Substitutions in a nanobody against a bacterial M23 family metallopeptidase

The target was a bacterial M23 family metallopeptidase, possibly one domain of it: MLALLLLGGCGGGTNSGSGEAKPGNQAAAGCPAQYPDPAHSLYVLPWAAGKTVRTGLANCSSSFHSAGRPDQFAFDFDFDEGSPFVAARGGRVKTVVNTEPSSGGGGSTGNYVVIEHGDGTSGLYLHSPRGGIVVQEGETVAQGQVLGVTGRSGYAGYPHLHFMVVQGEAIYPYVGVPVSFRNADPPDRVLRSYQSYRALAY

The starting nanobody, numbered sequentially along its chain, was: DVQLQESGGGLVQAGGSLRLSCAASGSFLSIDVIGWWRQAPGKEREFVARIRNLKIRELADSVKGRFTISIDSAENTLALQMNRLKPEDTAVYYCFAITAENYWGQGTQVTVSS

This is the structural model for those sequences.
């Protein structure tokens, strides 16, 4: 845990002096896993309805998101710095880290929030700037509620939201969960790297 | 669309006070988060204070006990009362709002002389 939290392979989908550089336009396939039917997914895209966001590295793509790695089911969403992100699924705020530097600090994860869903899974939302998480530990949040703004804290070479769902403790190395999104347009069962998705109303 | 206009910045001696205001176009009722960030030369922009859902106030540790954030219902503005100012409070202060989008004001300069 400690070495992975401080070095590569942890939390962030990117690494460098200020994090890993934005990935190229290499196409990626989803993981060899059973993804939920989007129509029945418990998850919405973690941004406001009507907005469109480009996916960077998606699940089982490359780098830290490669198949078999702890972050294989994670998504890097290319938010502009300071852009709000929302809860993909409601739950209880388990963990808030809000005090690390806005760039390069806080190990691989930087500032982040963990939302426990009540079924043994948790949502993990990384890379906010210092003070960028707007919710507090112990509170209950609804799906679509603003959780914070995205940035480049931790091991992030460019502004993005690193999002994943994990089973069990949200402690590296993660046991990731394959996720589909109920409100993505286009309605891909498995989100693709470098594809832009509009969040439909739900 | 939300437009934010800051005012109240200026030069003040250490130990002094300033009050910043931010006028927002549209209703504050539709704003999830409204607050203040600041950026000193050569430093990253940092959180100062915010109000969530018009009632939950949060201040950065560096300004707790010195700054107060409020909604001024008579003037329909966000206010930041800054007391016991220190040279390290010197920065451009930006009003910031979150709805479905994020919005920034143009910033107002605060300079605290020693």
């Amino acid at each position: 845990m400690l070495a992975l939290l401080l070095l590569g392979g942890c939390g962030g989908g990117t690494n460098s002096g200020s994090g890993e550089a934005k990935p190229g336009n290499q196409a990626a396939a989803g993981c060899p896993a059973q993804y939920p039917d989007p129509a029945h997914s418990l998850y919405v895209l973690p941004w406001a309805a009507g907005k469109t966001v480009r996916t960077g590295l998606a699940n089982c793509s490359s780098s830290f998101h490669s198949a078999g790695r702890p972050d294989q089911f994670a998504f890097d969403f290319d938010f502009d710095e300071g852009s709000p992100f929302v809860a993909a699924r409601g739950g209880r705020v388990k963990t808030v880290v809000n005090t690390e530097p806005s760039s390069g600090g806080g190990g691989s994860t930087g500032n982040y929030v963990v939302i426990e869903h009540g079924d043994g899974t948790s949502g993990l939302y990384l890379h906010s700037p210092r003070g960028g998480i707007v919710v507090q530990e112990g509170e209950t949040v609804a799906q679509g509620q603003v959780l914070g703004v995205t940035g480049r804290s931790g091991y992030a070479g460019y502004p993005h939201l690193h999002f994943m769902v994990v089973q069990g403790e949200a402690i590296y190395p993660y046991v990731g969960v394959p996720v589909s999104f109920r409100n993505a347009d286009p309605p891909d069962r498995v989100l693709r790297s470098y594809q832009s998705y509009r969040a439909l109303a739900y | 669309d939300v437009q934010l206009q800051e005012s109240g910045g200026g030069l003040v001696q250490a130990g002094g006070s300033l009050r910043l205001s931010c006028a927002a176009s549209g209703s504050f009722l539709s704003i999830d988060v409204i607050g203040w960030w600041r950026q000193a030369p050569g430093k990253e922009r940092e959180f100062v204070a915010r109000i969530r859902n018009l009632k939950i106030r949060e201040l950065a540790d560096s300004v707790k006990g010195r700054f107060t954030i409020s909604i001024d219902s008579a003037e329909n503005t966000l206010a930041l009362q800054m007391n016991r100012l220190k040279p390290e409070d010197t920065a451009v202060y930006y009003c910031f709002a979150i709805t479905a989008e994020n919005y920034w004001g143009q910033g107002t300069q605060v300079t605290v002389s020693s």

Nothing here was measured; all structures and outcomes are predictions.

The first design made T99D in CDR3, where threonine only grazed the target's V146. The mutant looked like a step backward in predicted binding. It could not be placed reliably on the target, and so faint a contact did not explain the loss. The starting nanobody remained the template, the best design so far.

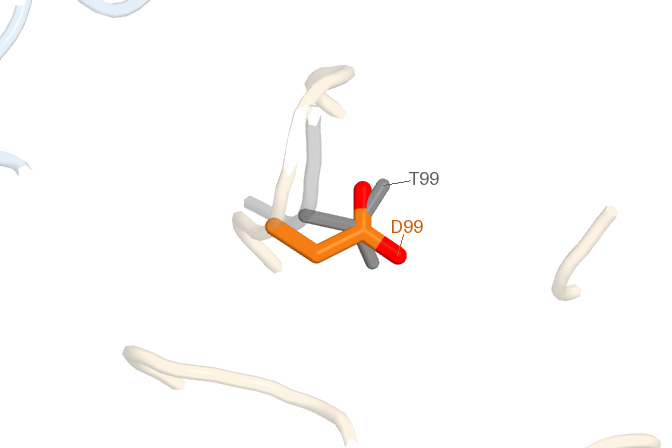
T99D is shown with the old side chain gray and the new one orange, with no target residue (blue in other close-ups) near enough to draw. The close-ups each come from a single predicted structure, whose polar contacts are dashed; a bond that most other predictions lack is treated as absent in the text.

D32Y+R50K changed a CDR1 aspartate that brushed the target's V146 and a CDR2 arginine that hydrogen-bonded to the target backbone at G131 and I133 while resting on V134. With this pair, binding was predicted to be far poorer. No dependable complex emerged. Lysine keeps the charge but may not bridge backbone oxygens as arginine's broad guanidinium group can, though either substitution could have been responsible.

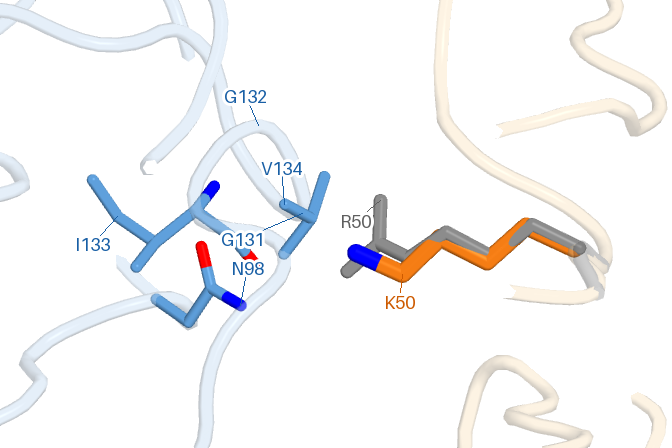
R50K is laid onto the template's pose beside target residues N98 and G131 to V134.

R50S+T99N replaced the same backbone-binding arginine, along with the threonine near the target's V146. Introducing them was expected to weaken binding greatly. The binding mode was uncertain, but serine is probably too short to reach the backbone that arginine held. The effect of T99N could not be separated out.

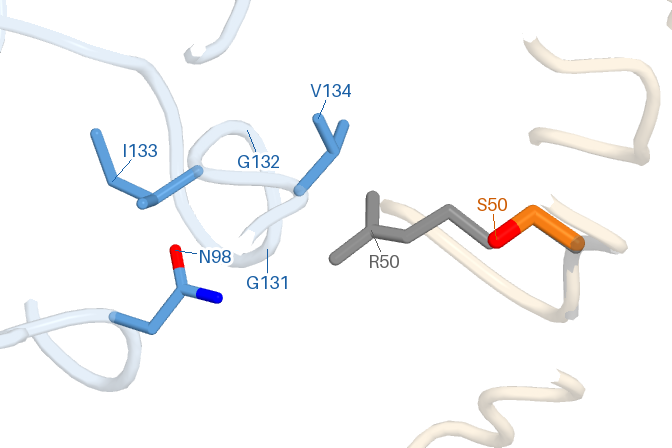
R50S is overlaid on the template's pose near target residues N98 and G131 to V134.

R50P+A100V changed that arginine together with a CDR3 alanine lying lightly against the target's A48, K51 and P84. Compared with the template, the predicted outcome was a large loss, with no trustworthy placement. Proline cannot donate hydrogen bonds and may also distort the nanobody's strand, although the valine could have contributed.

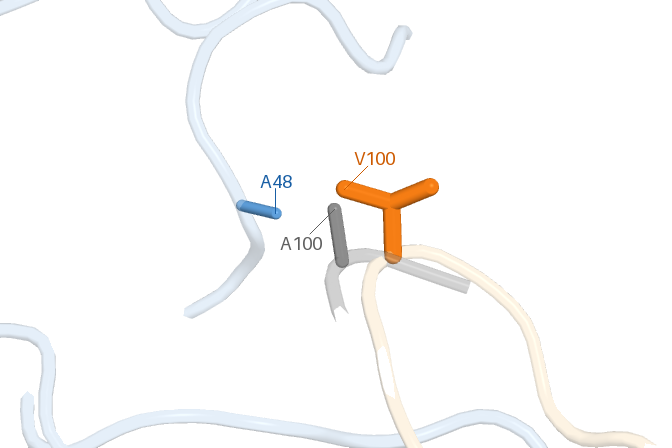
A100V is shown next to the target's A48.

I98L+E101D altered two CDR3 residues: an isoleucine packed against the target's P84, V146 and V149, and a glutamate salt-bridged to its K51. In the prediction, this mutant looked like a setback, and its contacts were unresolved. The shorter aspartate might have reached the lysine less well, or leucine might have fitted the patch differently.

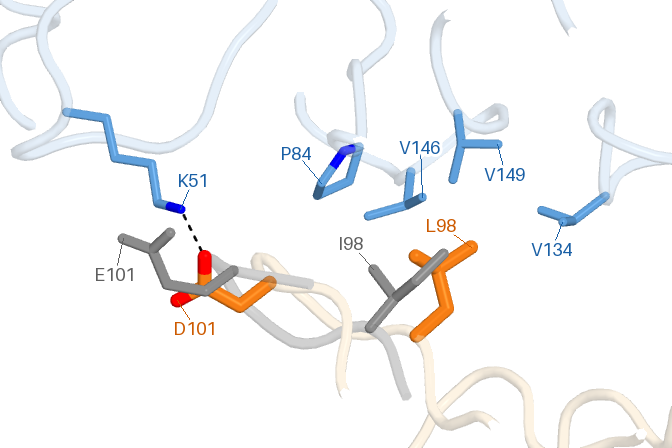
I98L+E101D is shown with target residues K51, P84, V134, V146 and V149.

A100T alone enlarged the alanine that skimmed the target's A48, K51 and P84. Binding was predicted to be comparable. Threonine settled against the target's A48, apparently too small an addition to matter, and the template stayed unchanged.

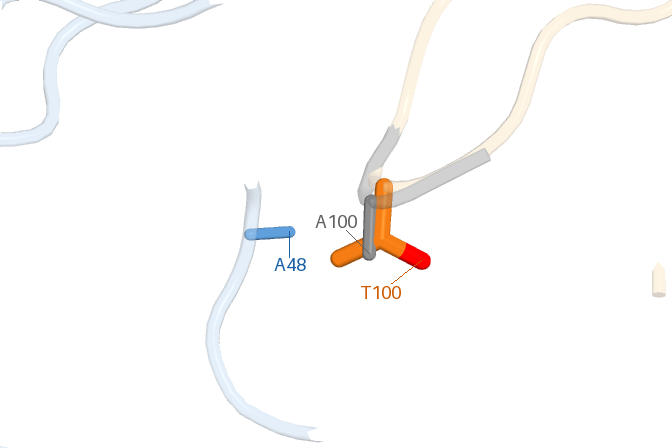
A100T is shown beside the target's A48.

R52L+I98V shortened the isoleucine on the target's nonpolar patch and replaced a second CDR2 arginine. That arginine lay against the target's V134 and V135, hydrogen-bonded to the V134 backbone and formed a salt bridge with E139. With both introduced, modelled binding weakened sharply, leaving no reliable pose. Leucine can make neither polar interaction and valine offers less packing surface, so both may have hurt.

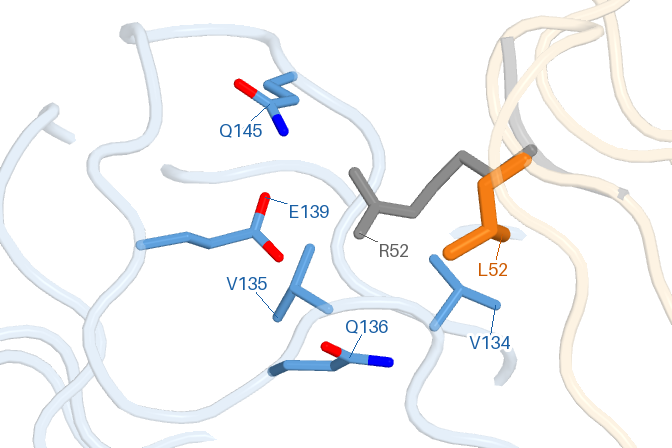
R52L is laid onto the template's pose among target residues V134, V135, Q136, E139 and Q145.

E58T replaced a CDR2 glutamate in marginal contact with the target's N98. Against the template, the computed outcome was a gain, and this design became the new template. Threonine only brushed the target's Q136, so the contacts did not explain the improvement.

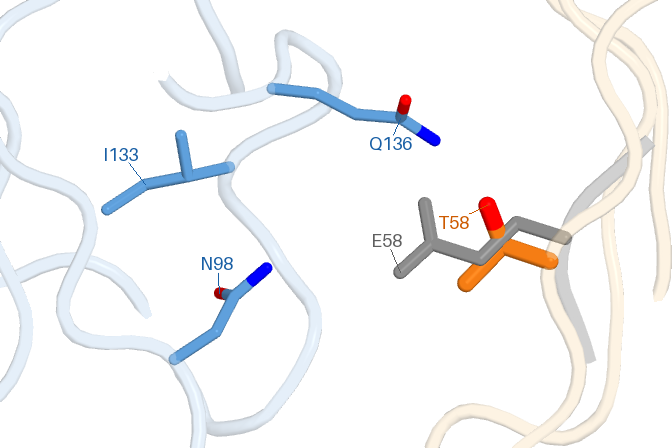
E58T is shown with target residues N98, I133 and Q136.

I56N+I98H exchanged two isoleucines, one in CDR2 grazing the target's Q136 and the other resting on its P84 and V146. The mutant looked like a long step backward in predicted binding and had no convincing placement. A polar histidine plausibly suited the nonpolar patch poorly, though I56N may have shared the blame.

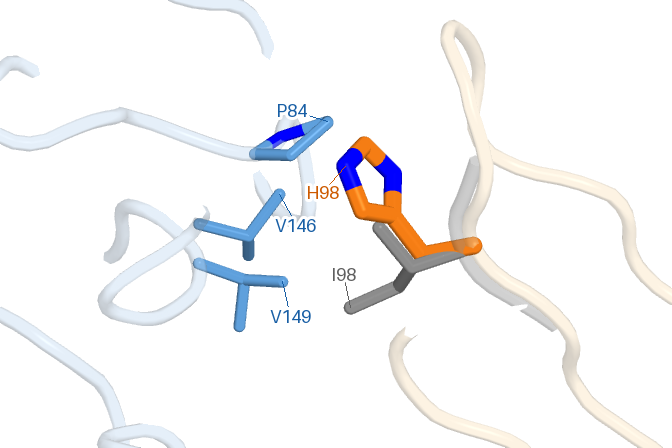
I98H is overlaid on the template's pose by target residues P84, V146 and V149.

R50M changed only the arginine that bonded to the target's G131 and I133 backbone and leaned on V134. With this substitution, binding was expected to be much poorer, and the complex could not be modelled with confidence. Methionine is long enough to pack but its side chain donates no hydrogen bonds. Together with the lysine, serine and proline designs, this suggested a need for the guanidinium group itself.

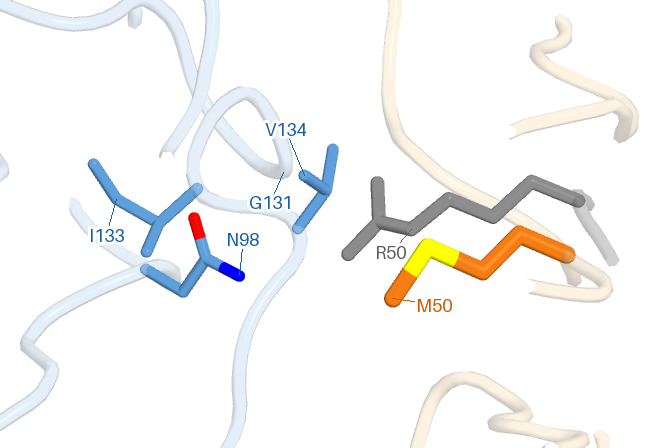
R50M is shown with target residues N98, G131, I133 and V134.

T58L replaced the recently acquired threonine, which just reached the target's Q136. Introducing it was predicted to weaken binding severely. No reliable contacts were available to explain this. Since threonine outperformed both glutamate and leucine, the position may prefer a small side chain.

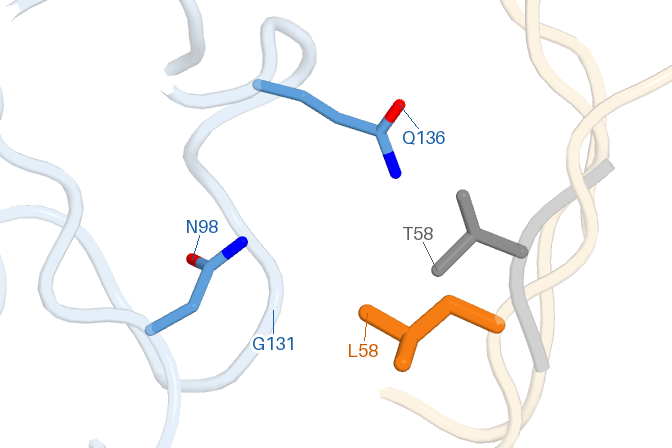
T58L is shown near target residues N98, G131 and Q136.

I56S+A100E changed two residues with glancing contacts, the isoleucine with the target's Q136 and the alanine with its A48 and P84. Relative to the template, the predicted result was a loss. Serine made no lasting contact, and glutamate merely skimmed the target's A48. A charge with no partner may have been costly, but the contacts gave no clear cause.

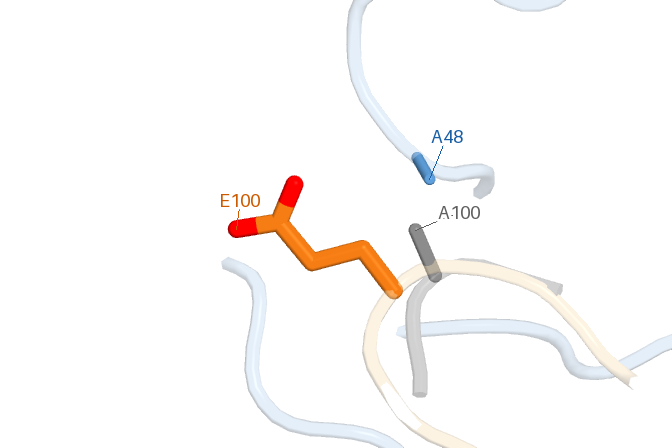
A100E is shown beside the target's A48.

D32Y+N102T replaced the aspartate that brushed the target's V146 and a CDR3 asparagine that bonded to the target's G82 backbone and rested on P84. This mutant looked like an improvement in predicted binding and became the template. Tyrosine packed against the target's V134 and V146 and hydrogen-bonded to Q145 and the V146 backbone. Threonine kept the G82 bond, while the binder's I98 lost its packing against V146. The tyrosine's new contacts were the likeliest reason for the gain, though neither substitution was tested alone. They also pointed toward R50K as the trouble in the earlier D32Y design.

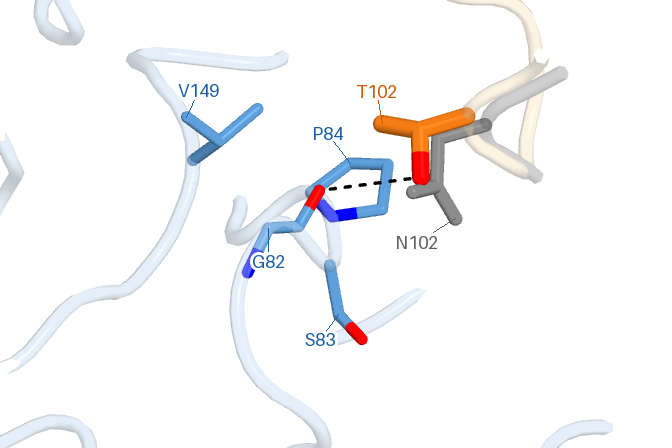
N102T is shown with target residues G82, S83, P84 and V149.

Y32L+T99S replaced that tyrosine, engaged with the target's V134, Q145 and V146, and the threonine grazing its P84 and V146. With these made, modelled binding was poorer. Leucine retained only the V146 packing, and serine still brushed that same valine. Losing the ring and its hydrogen-bonding hydroxyl probably mattered more than the change to serine.

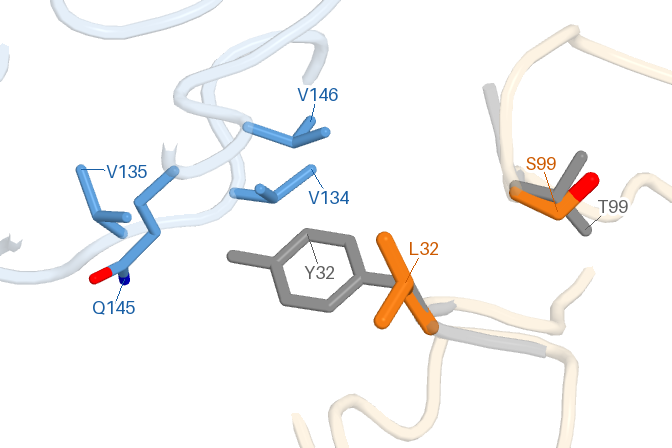
Y32L+T99S is shown with target residues V134, V135, Q145 and V146.

I98L+A100T changed the isoleucine, now packed against the target's P84 and V149, and the alanine, whose own backbone now hydrogen-bonded to the target's K51. Introducing the pair was predicted to improve binding, and it was carried forward. Leucine kept both contacts and added the target's V134 and V146, while threonine kept the backbone bond and packed against A48. Broader nonpolar packing was the likely reason. A100T alone had been neutral and I98L had lost alongside E101D, hinting that leucine helped and the aspartate had hurt, but the template had changed since then.

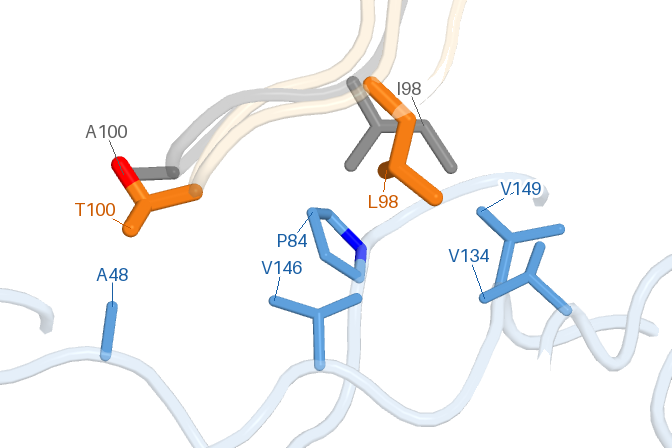
I98L+A100T is shown with target residues A48, P84, V134, V146 and V149.

R52N+T102P replaced the arginine holding the target's V134, V135 and E139 and the threonine contacting its G82 backbone and P84. Against the template, the computed outcome was a heavy loss. The nanobody took a different pose, with asparagine against the target's Q145 and proline just reaching G131. Removing anchors from two loops at once probably undid the original arrangement.

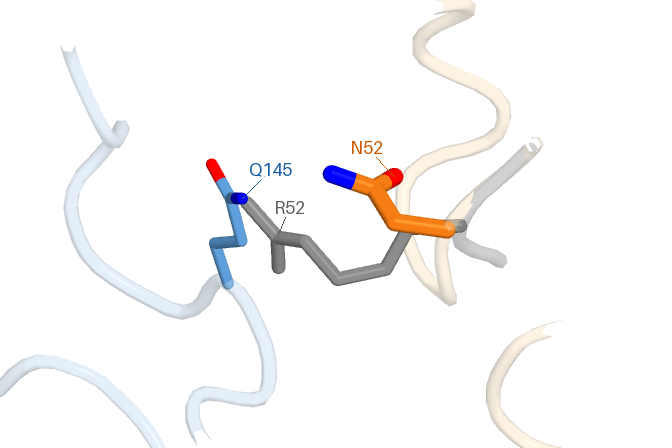
R52N is shown near the target's Q145, with the template laid onto the new pose.

The best design overall carried D32Y+E58T+I98L+A100T+N102T, had a confidently modelled interface and was predicted to bind far better than the starting nanobody: DVQLQESGGGLVQAGGSLRLSCAASGSFLSIYVIGWWRQAPGKEREFVARIRNLKIRTLADSVKGRFTISIDSAENTLALQMNRLKPEDTAVYYCFALTTETYWGQGTQVTVSS

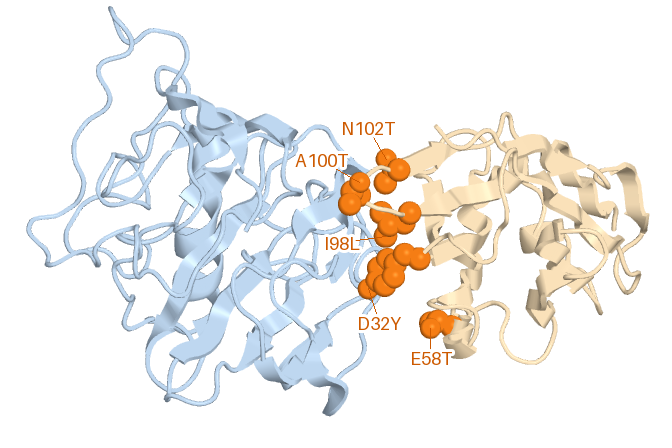
The whole final complex shows the target in pale blue and the binder in pale orange, with side chains that differ from the start as orange spheres.

The predictions favored a binder that combined hydrogen bonds to the target's exposed backbone with packing on its valines. Arginine was preferred at binder position 50, facing the target's G131 and I133, and probably at 52, facing V134 and E139. Tyrosine at binder position 32 supplied both packing and hydrogen bonds, and leucine at 98 covered the target's P84, V134, V146 and V149. Threonine was favored at binder position 58 and fitted at 100 and 102, while E101 paired with the target's K51. The binder's V33, W37, E44 and F47 also made contacts but were never varied.

The predictions argued most directly against replacing the binder's R50 or placing leucine at 58 or aspartate at 99. On the weaker evidence of paired substitutions, they also discouraged removing R52 or Y32, shortening E101, placing glutamate at 100 or proline at 102, and making position 98 smaller or polar.